The target is an ABM domain-containing protein from Opisthokonta.

Target sequence: MMRRCCGEMDSSSRASDDSIHSQQRFNKIHQRILPRQQFNSYLGNLFIMVYTIVVHLYAKDDQECIDKLSAKLIEASRVYSKDQETISWFVMQDIKDPRAFTIVERYEQESSQKYHLENPYWKTFDPYVIPLLEKPMDLRRLEELDTSKDVVVPE

Starting minibinder sequence: NKNKTEKQKEQEAALKYLMRKAIPHFKRLLNRLRRRGKVSPARERAIRRKLARLERMAENVDIDEYEEIMDLMEEIFLLLQQ

This is the structural model for those sequences.
Amino acid sequence: MMRRCCGEMDSSSRASDDSIHSQQRFNKIHQRILPRQQFNSYLGNLFIMVYTIVVHLYAKDDQECIDKLSAKLIEASRVYSKDQETISWFVMQDIKDPRAFTIVERYEQESSQKYHLENPYWKTFDPYVIPLLEKPMDLRRLEELDTSKDVVVPE
Amino acid sequence: NKNKTEKQKEQEAALKYLMRKAIPHFKRLLNRLRRRGKVSPARERAIRRKLARLERMAENVDIDEYEEIMDLMEEIFLLLQQ
């Protein structure tokens, strides 16, 4: 449960400031020679498909639970949408059933979810939300279909 | 268009596909820079003008514009990396 949108931190940083500054000066001097190679590498990465998580939540039949869930989801969207390599973290409520909520999380690629899992916000999100729910979250992990392709739909 | 070979038509389709992948990704990168305060208004305007031009070219892809399209995409990429 605590690992749905969040997880344990396992990252570390080893780069020194001097090393970073030296790299930046080198790149500036060689901008005209190196940019085409970096651009070609970037073009190859464009074909990595967006990784999507869809979460359905159902609040207990209690207006206070519905209101708390709505407010917490709004806060979570503002926090998580800023995470590195997170395209969006949308939150929605069903237009006919106010107890039904949906989260759509879009990441640049599957490995990009690590930045979301590294965000300690989950430590307040999961314990707050779970007691508000009538049933466990329904989570689906998806790779977006490539809508940039031309297709012929079979009869 | 009348005198284009099958190879040229295939090249145009591939180029159009590449542009359909690149344009949304450039927009996502720009939106991220803007939300994080990492792009000046002037740099953002320059990127958006080039994106608008790229979008117009994507409406009717012409393989004779291949180098112009690739150069424009590279210019956008470099502005996003600043």
């Amino acid at each position: 449960m605590m690992r749905r949108c969040c997880g344990e931190m396992d990252s570390s940083s080893r780069a020194s400031d001097d090393s970073i500054h030296s790299q930046q000066r080198f790149n500036k001097i060689h901008q005209r020679i190196l940019p085409r190679q970096q651009f070609n590498s970037y073009l190859g990465n464009l074909f990595i498909m967006v990784y999507t998580i869809v979460v359905h939540l159902y609040a207990k039949d209690d207006q206070e639970c519905i209101d708390k869930l709505s407010a917490k989801l709004i806060e979570a969207s503002r926090v998580y949408s800023k995470d590195q390599e997170t395209i969006s973290w949308f939150v929605m409520q069903d237009i006919k059933d106010p107890r039904a909520f949906t989260i759509v999380e879009r990441y640049e690629q599957e490995s990009s979810q690590k930045y979301h899992l590294e965000n300690p916000y989950w430590k307040t999100f999961d314990p707050y939300v779970i007691p508000l729910l009538e049933k466990p979250m329904d989570l689906r992990r998806l790779e977006e279909l490539d809508t940039s392709k031309d297709v012929v739909v079979p009869e | 268009n009348k005198n284009k070979t099958e190879k040229q038509k295939e090249q145009e389709a591939a180029l159009k596909y590449l542009m359909r992948k690149a344009i949304p990704h450039f927009k996502r990168l720009l939106n991220r820079l803007r939300r994080r305060g990492k792009v000046s208004p002037a740099r953002e305007r320059a990127i958006r003008r080039k994106l608008a031009r790229l979008e117009r070219m994507a409406e009717n892809v012409d393989i004779d514009e291949y180098e112009e399209i690739m150069d424009l995409m590279e210019e956008i990429f470099l502005l996003l990396q600043q």

All structures and outcomes here were computed, so each verdict reflects a prediction of the interface rather than an experiment.

Design 1 put M70Y/E74K/F77L into the starting binder. All three original residues, on helix 3, lay against target F39; E74 also formed a salt bridge with target R36, and F77 touched target Q38 and Y42. Predicted binding was weaker, and the start remained the current lead. Y70 stayed on target F39, but K74 lost the salt bridge and L77 left F39 to lie against target L34 and Y42. Either loss could have mattered.

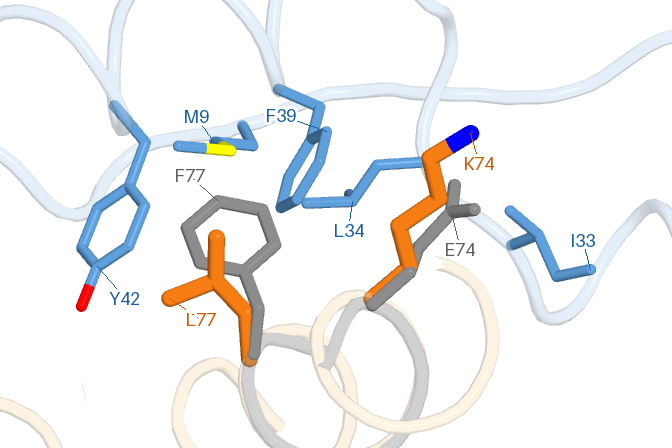
E74K and F77L near target I33, L34, F39 and Y42, with old side chains in gray, new ones in orange and target residues in blue. Here and below, any dashes link polar atoms that lie close in one sampled model; the text counts only contacts that most of the models share.

Design 2 carried R20G/K21E/F26H on helix 1. Binder R20 and K21 had paired with target D150 and D146, respectively, and F26 had rested on target Y42. It scored far below the current lead. The binder could not be placed reliably, plausibly because an acidic stretch of the target had lost two positive partners and now faced a glutamate.

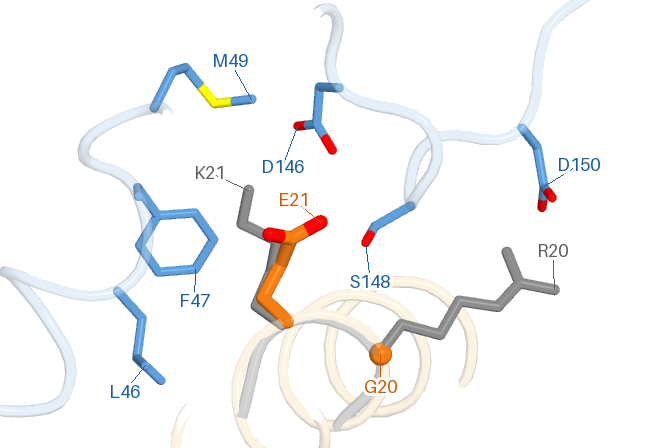
K21E and R20G overlaid on the earlier pose, near target D146, S148 and D150.

Design 3 combined H25E/R36N/V61P. Binder H25 had hydrogen-bonded to target Y42 and E108, binder R36 had grazed target K82, and the loop residue V61 had no stable partner. The calculation strongly disfavored the set. E25 made neither hydrogen bond, the binder shifted, and its R28 lost target I87 and E108. Repulsion between E25 and target E108 was one possible cause, though the proline may also have disturbed the fold.

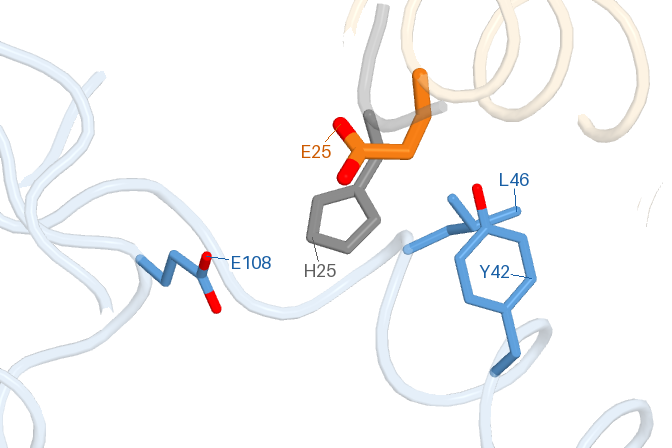
H25E beside target Y42, L46 and E108.

Design 4 was Y17K/H25R/E74I. Binder Y17 had sat among target F47, S148 and K149 and hydrogen-bonded to D146, while H25 and E74 had held target E108 and R36. Predicted binding was much weaker. No dependable pose emerged, so the loss of the well-packed tyrosine was only one suspect among three.

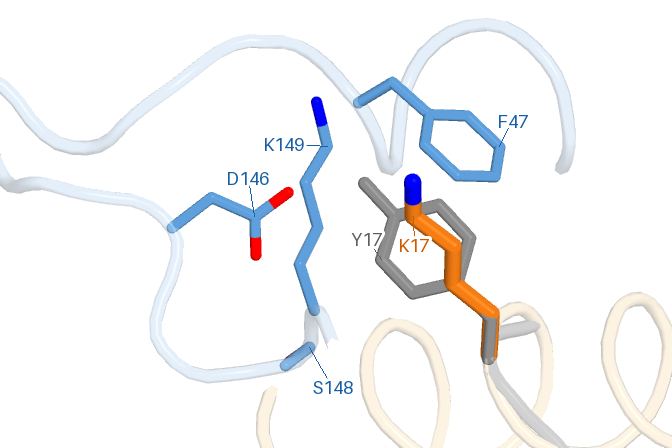
Y17K overlaid on the earlier pose, near target F47, D146, S148 and K149.

Design 5 introduced R28K/E74K/F77M. Binder R28 had lain on target I87 and paired with E108, and both E74 and F77 had covered target F39. Together the substitutions were predicted to be very harmful, and the binding geometry became uncertain. As in design 1, removing the ring at 77 and placing a lysine opposite target R36 may have contributed.

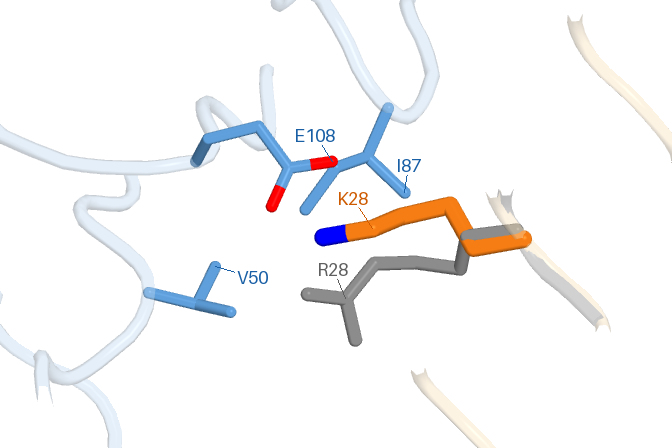
R28K overlaid on the earlier pose, near target V50, I87 and E108.

Design 6 made H25Y/R36A/E74L, replacing the binder's partners for target Y42 and E108, K82, and R36, respectively. It scored below the current lead, still the starting sequence. Y25 lay against target Y42 and L46 without the histidine's hydrogen bonds, L74 touched target P35, R36 and F39, and binder M70 left F39. Packing apparently did not make up for the lost polar interactions.

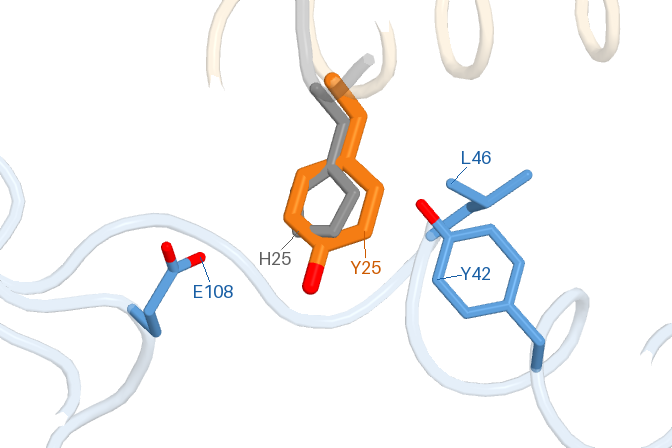
H25Y beside target Y42, L46 and E108.

Design 7 carried K21R/H25S/E74Y. Binder K21 had reached across target L46, F47 and S148 to D146, H25 had bonded to target Y42 and E108, and E74 had paired with target R36. Predicted binding was stronger, and this became the current lead. R21 kept the salt bridge, touched target M49 and hydrogen-bonded to the backbone of target L46 and I48, as arginine's branched head can serve several acceptors at once. S25 kept the bond to target Y42, Y74 lay on target R36 and F39, and binder R35 gained backbone bonds to target S81 and T86. The added hydrogen bonds may have helped, but no substitution was isolated.

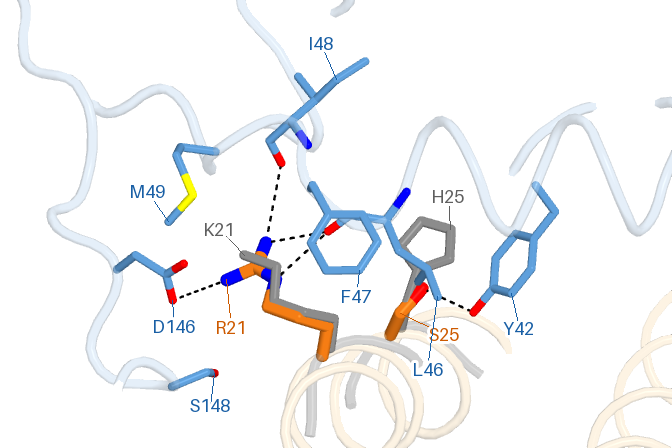
K21R and H25S with target Y42, L46, I48, M49 and D146.

Design 8 added R36M alone, at the helix 1 position that had only brushed target K82. The calculation favored it, and it was carried forward. M36 now packed against that lysine. A neutral side chain could presumably settle on the lysine's hydrocarbon stem without the repulsion an arginine would meet.

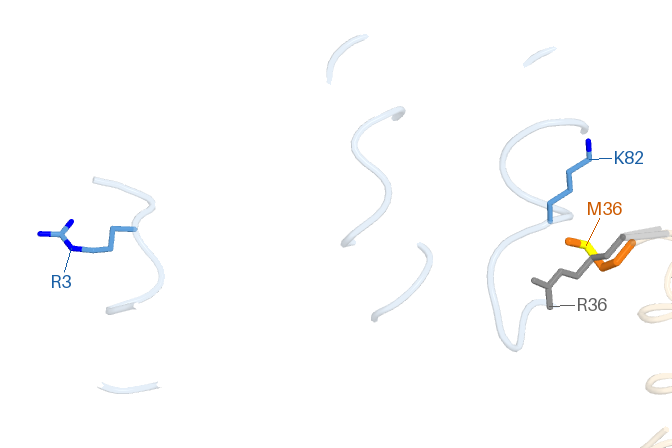
R36M with target R3 and K82.

Design 9 was R21K/R35K/F77W. Both binder arginines had bonded to target backbone, R21 at L46 and I48 and R35 at S81 and T86, while F77 had touched target Q38, F39 and Y42. It scored far below the current lead. K21 retained the salt bridge to target D146 but no backbone bonds, K35 had no lasting contact, and W77 additionally reached target P35. Positive charge alone seemed a poor replacement for arginine's hydrogen bonding, although the bulkier ring could also have cost something.

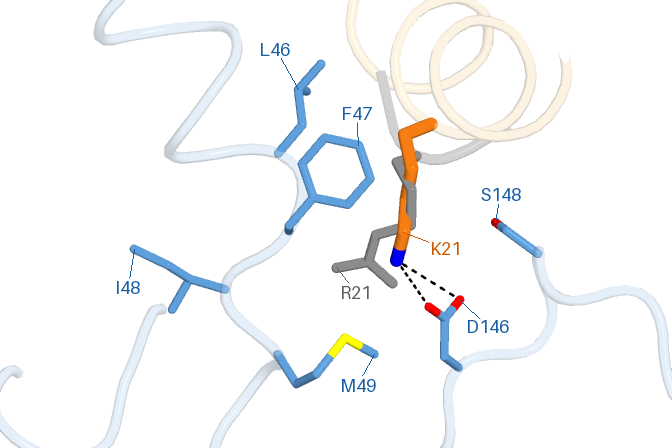
R21K with target L46, F47, I48 and D146.

Design 10 combined R21K/L29M/Y74E. Binder R21 had held the backbone of target L46 and I48, L29 had touched target Y42, and Y74 had covered target R36 and F39. The set was predicted to be harmful. M29 kept its contact and E74 restored the salt bridge to target R36, but K21 again lacked the backbone bonds and binder R28 lost its pairing with target E108. Undoing two substitutions from design 7 probably outweighed the recovered charge pair.

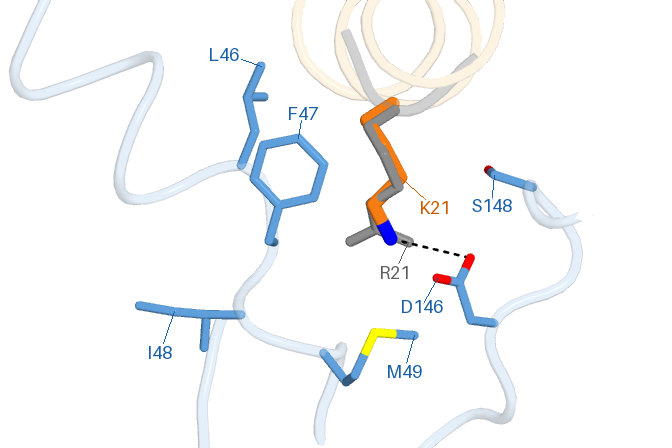
R21K beside target L46, I48, M49 and D146.

Design 11 introduced R21E/R35Y/F77Y, replacing the two backbone-binding arginines and the ring on target Q38, F39 and Y42. Predicted binding was far weaker, with no trustworthy placement of the binder. As in design 2, a glutamate at 21 would be expected to repel target D146, and it could not donate hydrogen bonds to the nearby backbone.

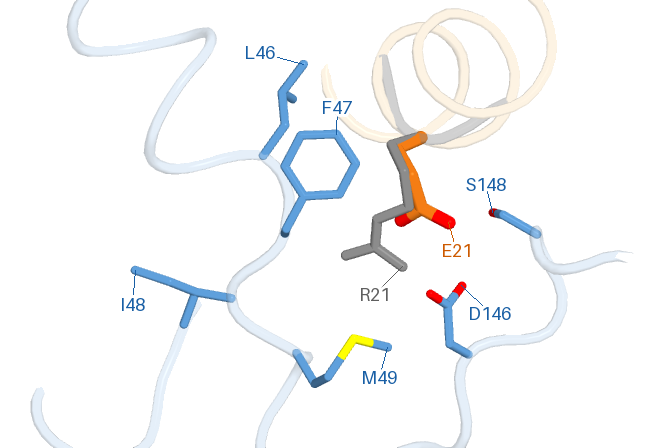
R21E overlaid on the earlier pose, near target L46, I48 and D146.

Design 12 made F26Y/M36I/M70E, at binder positions that had touched target Y42, K82 and F39, respectively. It scored above the current lead and replaced it. Y26 and I36 kept the same partners, while E70 only skimmed target F39. Binder R28 no longer sat near the like-charged target R106, which may have helped, but the contacts did not show which substitution was responsible.

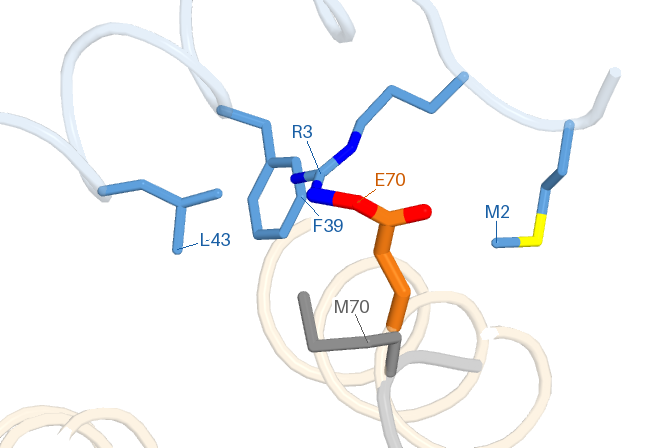
M70E with target M2, R3, F39 and L43.

Design 13 changed one residue, E70A, where the glutamate had made only glancing contact with target F39. The calculation strongly disfavored it. A70 packed against F39, while binder L29 lost target Y42. Glutamate was thus preferred to alanine here, though its direct contacts did not explain why; longer-range electrostatics was one possibility.

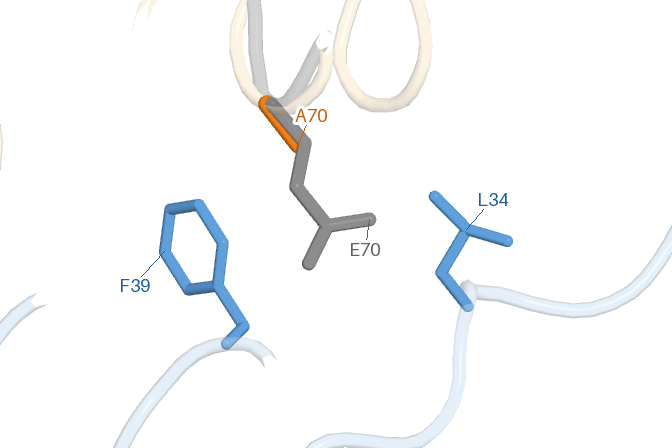
E70A near target L34 and F39, with the old binder overlaid on the new pose.

Design 14 carried A22I/R35H/F77M. Binder A22 had touched target L46, R35 had bonded to the backbone of target S81, T86 and I87, and F77 had lain on target Q38, F39 and Y42. The combination was predicted to be very harmful. I22 gained target Y42, but H35 bonded only to target S81, M77 lost target Q38, and binder I36 left target K82. Histidine was probably too short to span the arginine's partners, and the other two substitutions may have added to the damage.

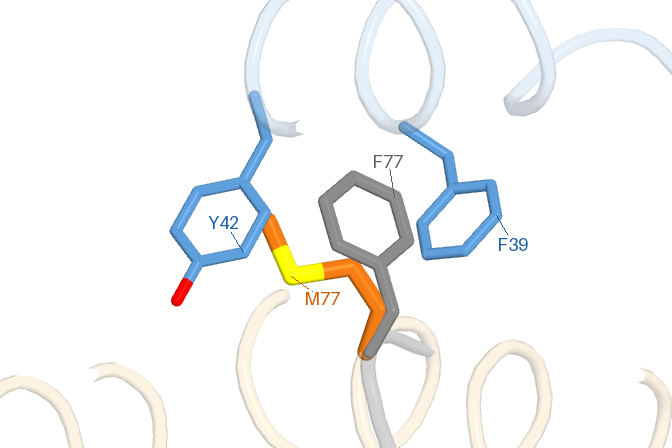
F77M near target F39 and Y42, with the old binder overlaid on the new pose.

Design 15 was R21Y alone. The arginine had tied the backbone of target L46 and I48 to the side chain of target D146. Predicted binding was much weaker. Y21 packed into the same site and hydrogen-bonded to D146, but the salt bridge and backbone bonds disappeared, and binder Y17, R20 and A22 also lost contacts. This site appeared to need a charged, multiple hydrogen-bond donor more than an aromatic surface.

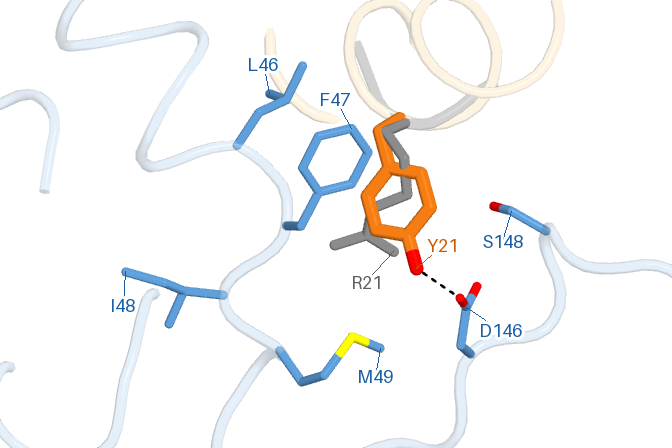
R21Y with target L46, F47, I48, D146 and S148.

Design 16 combined R21K/Y74Q/F77Y. Binder R21 had engaged target L46, I48 and D146, and the rings at 74 and 77 had shared target F39. It scored far below the current lead. The pose was too uncertain to read, but the result agreed with the earlier designs that returned to lysine at 21 or replaced F77.

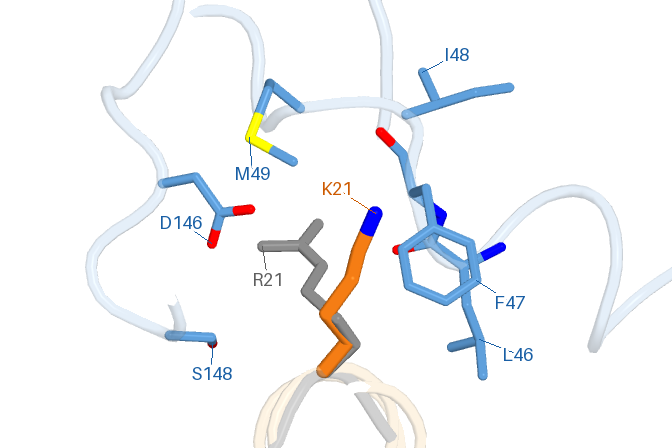
R21K overlaid on the earlier pose, near target L46, I48 and D146.

Design 17 introduced A22M/E70L/F77Y. Binder A22 had rested on target L46, E70 had grazed target F39, and F77 had touched target Q38, F39 and Y42. The set was strongly disfavored by the calculation. M22 spread over target F39, Y42, L43 and L46 and Y77 kept the old ring's partners, but L70 had no stable contact, and binder L29 and M73 lost target Y42 and F39. Bulk at 22 may have wedged the helices away, and replacing E70 had already been costly in design 13.

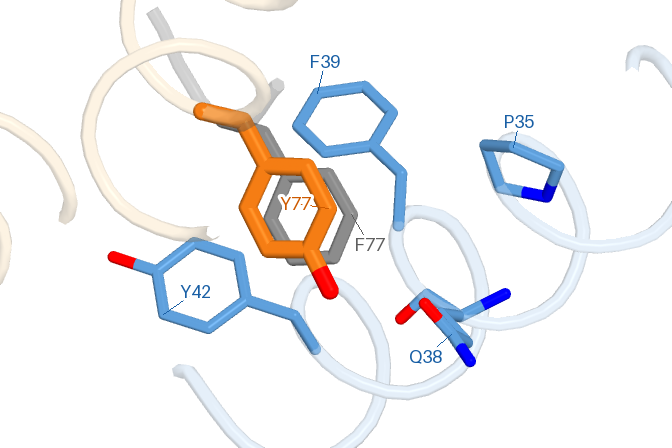
F77Y with target P35, Q38, F39 and Y42.

Design 12 was the best overall, with predicted binding far stronger than the start and a confidently modelled interface. It differed from the starting binder by K21R/H25S/F26Y/R36I/M70E/E74Y.

Final sequence: NKNKTEKQKEQEAALKYLMRRAIPSYKRLLNRLRRIGKVSPARERAIRRKLARLERMAENVDIDEYEEIEDLMYEIFLLLQQ

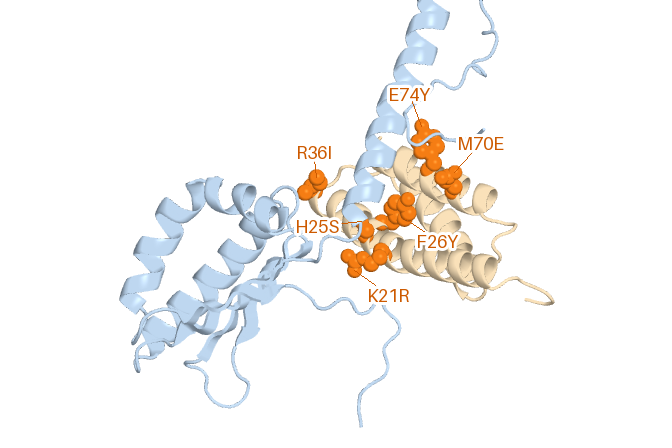
The final complex, with the target in pale blue, the binder in pale orange and the side chains that differ from the start as orange spheres.

Against this target, the predictions favored a helix 1 rich in arginines that reached acidic side chains and exposed backbone. Binder R21, on target L46, I48 and D146, was the best supported. R20 and R28 paired with target D150 and E108, and binder R32 and R35 held the backbone between target S81 and I87. Binder position 36, facing target K82, did better with a neutral, hydrophobic side chain.

The favored interface also placed binder Y17 on target F47, binder S25, Y26 and L29 around target Y42, and binder M73, Y74 and F77 over target F39, with a small residue at binder 22 and glutamate at 70. The clearest substitutions to avoid were R21Y and E70A, each predicted to be very harmful alone. The calculation also disfavored every design that put an acid at 21 or 25, enlarged A22, or replaced Y17, R35 or F77, although those substitutions were only tested in combinations.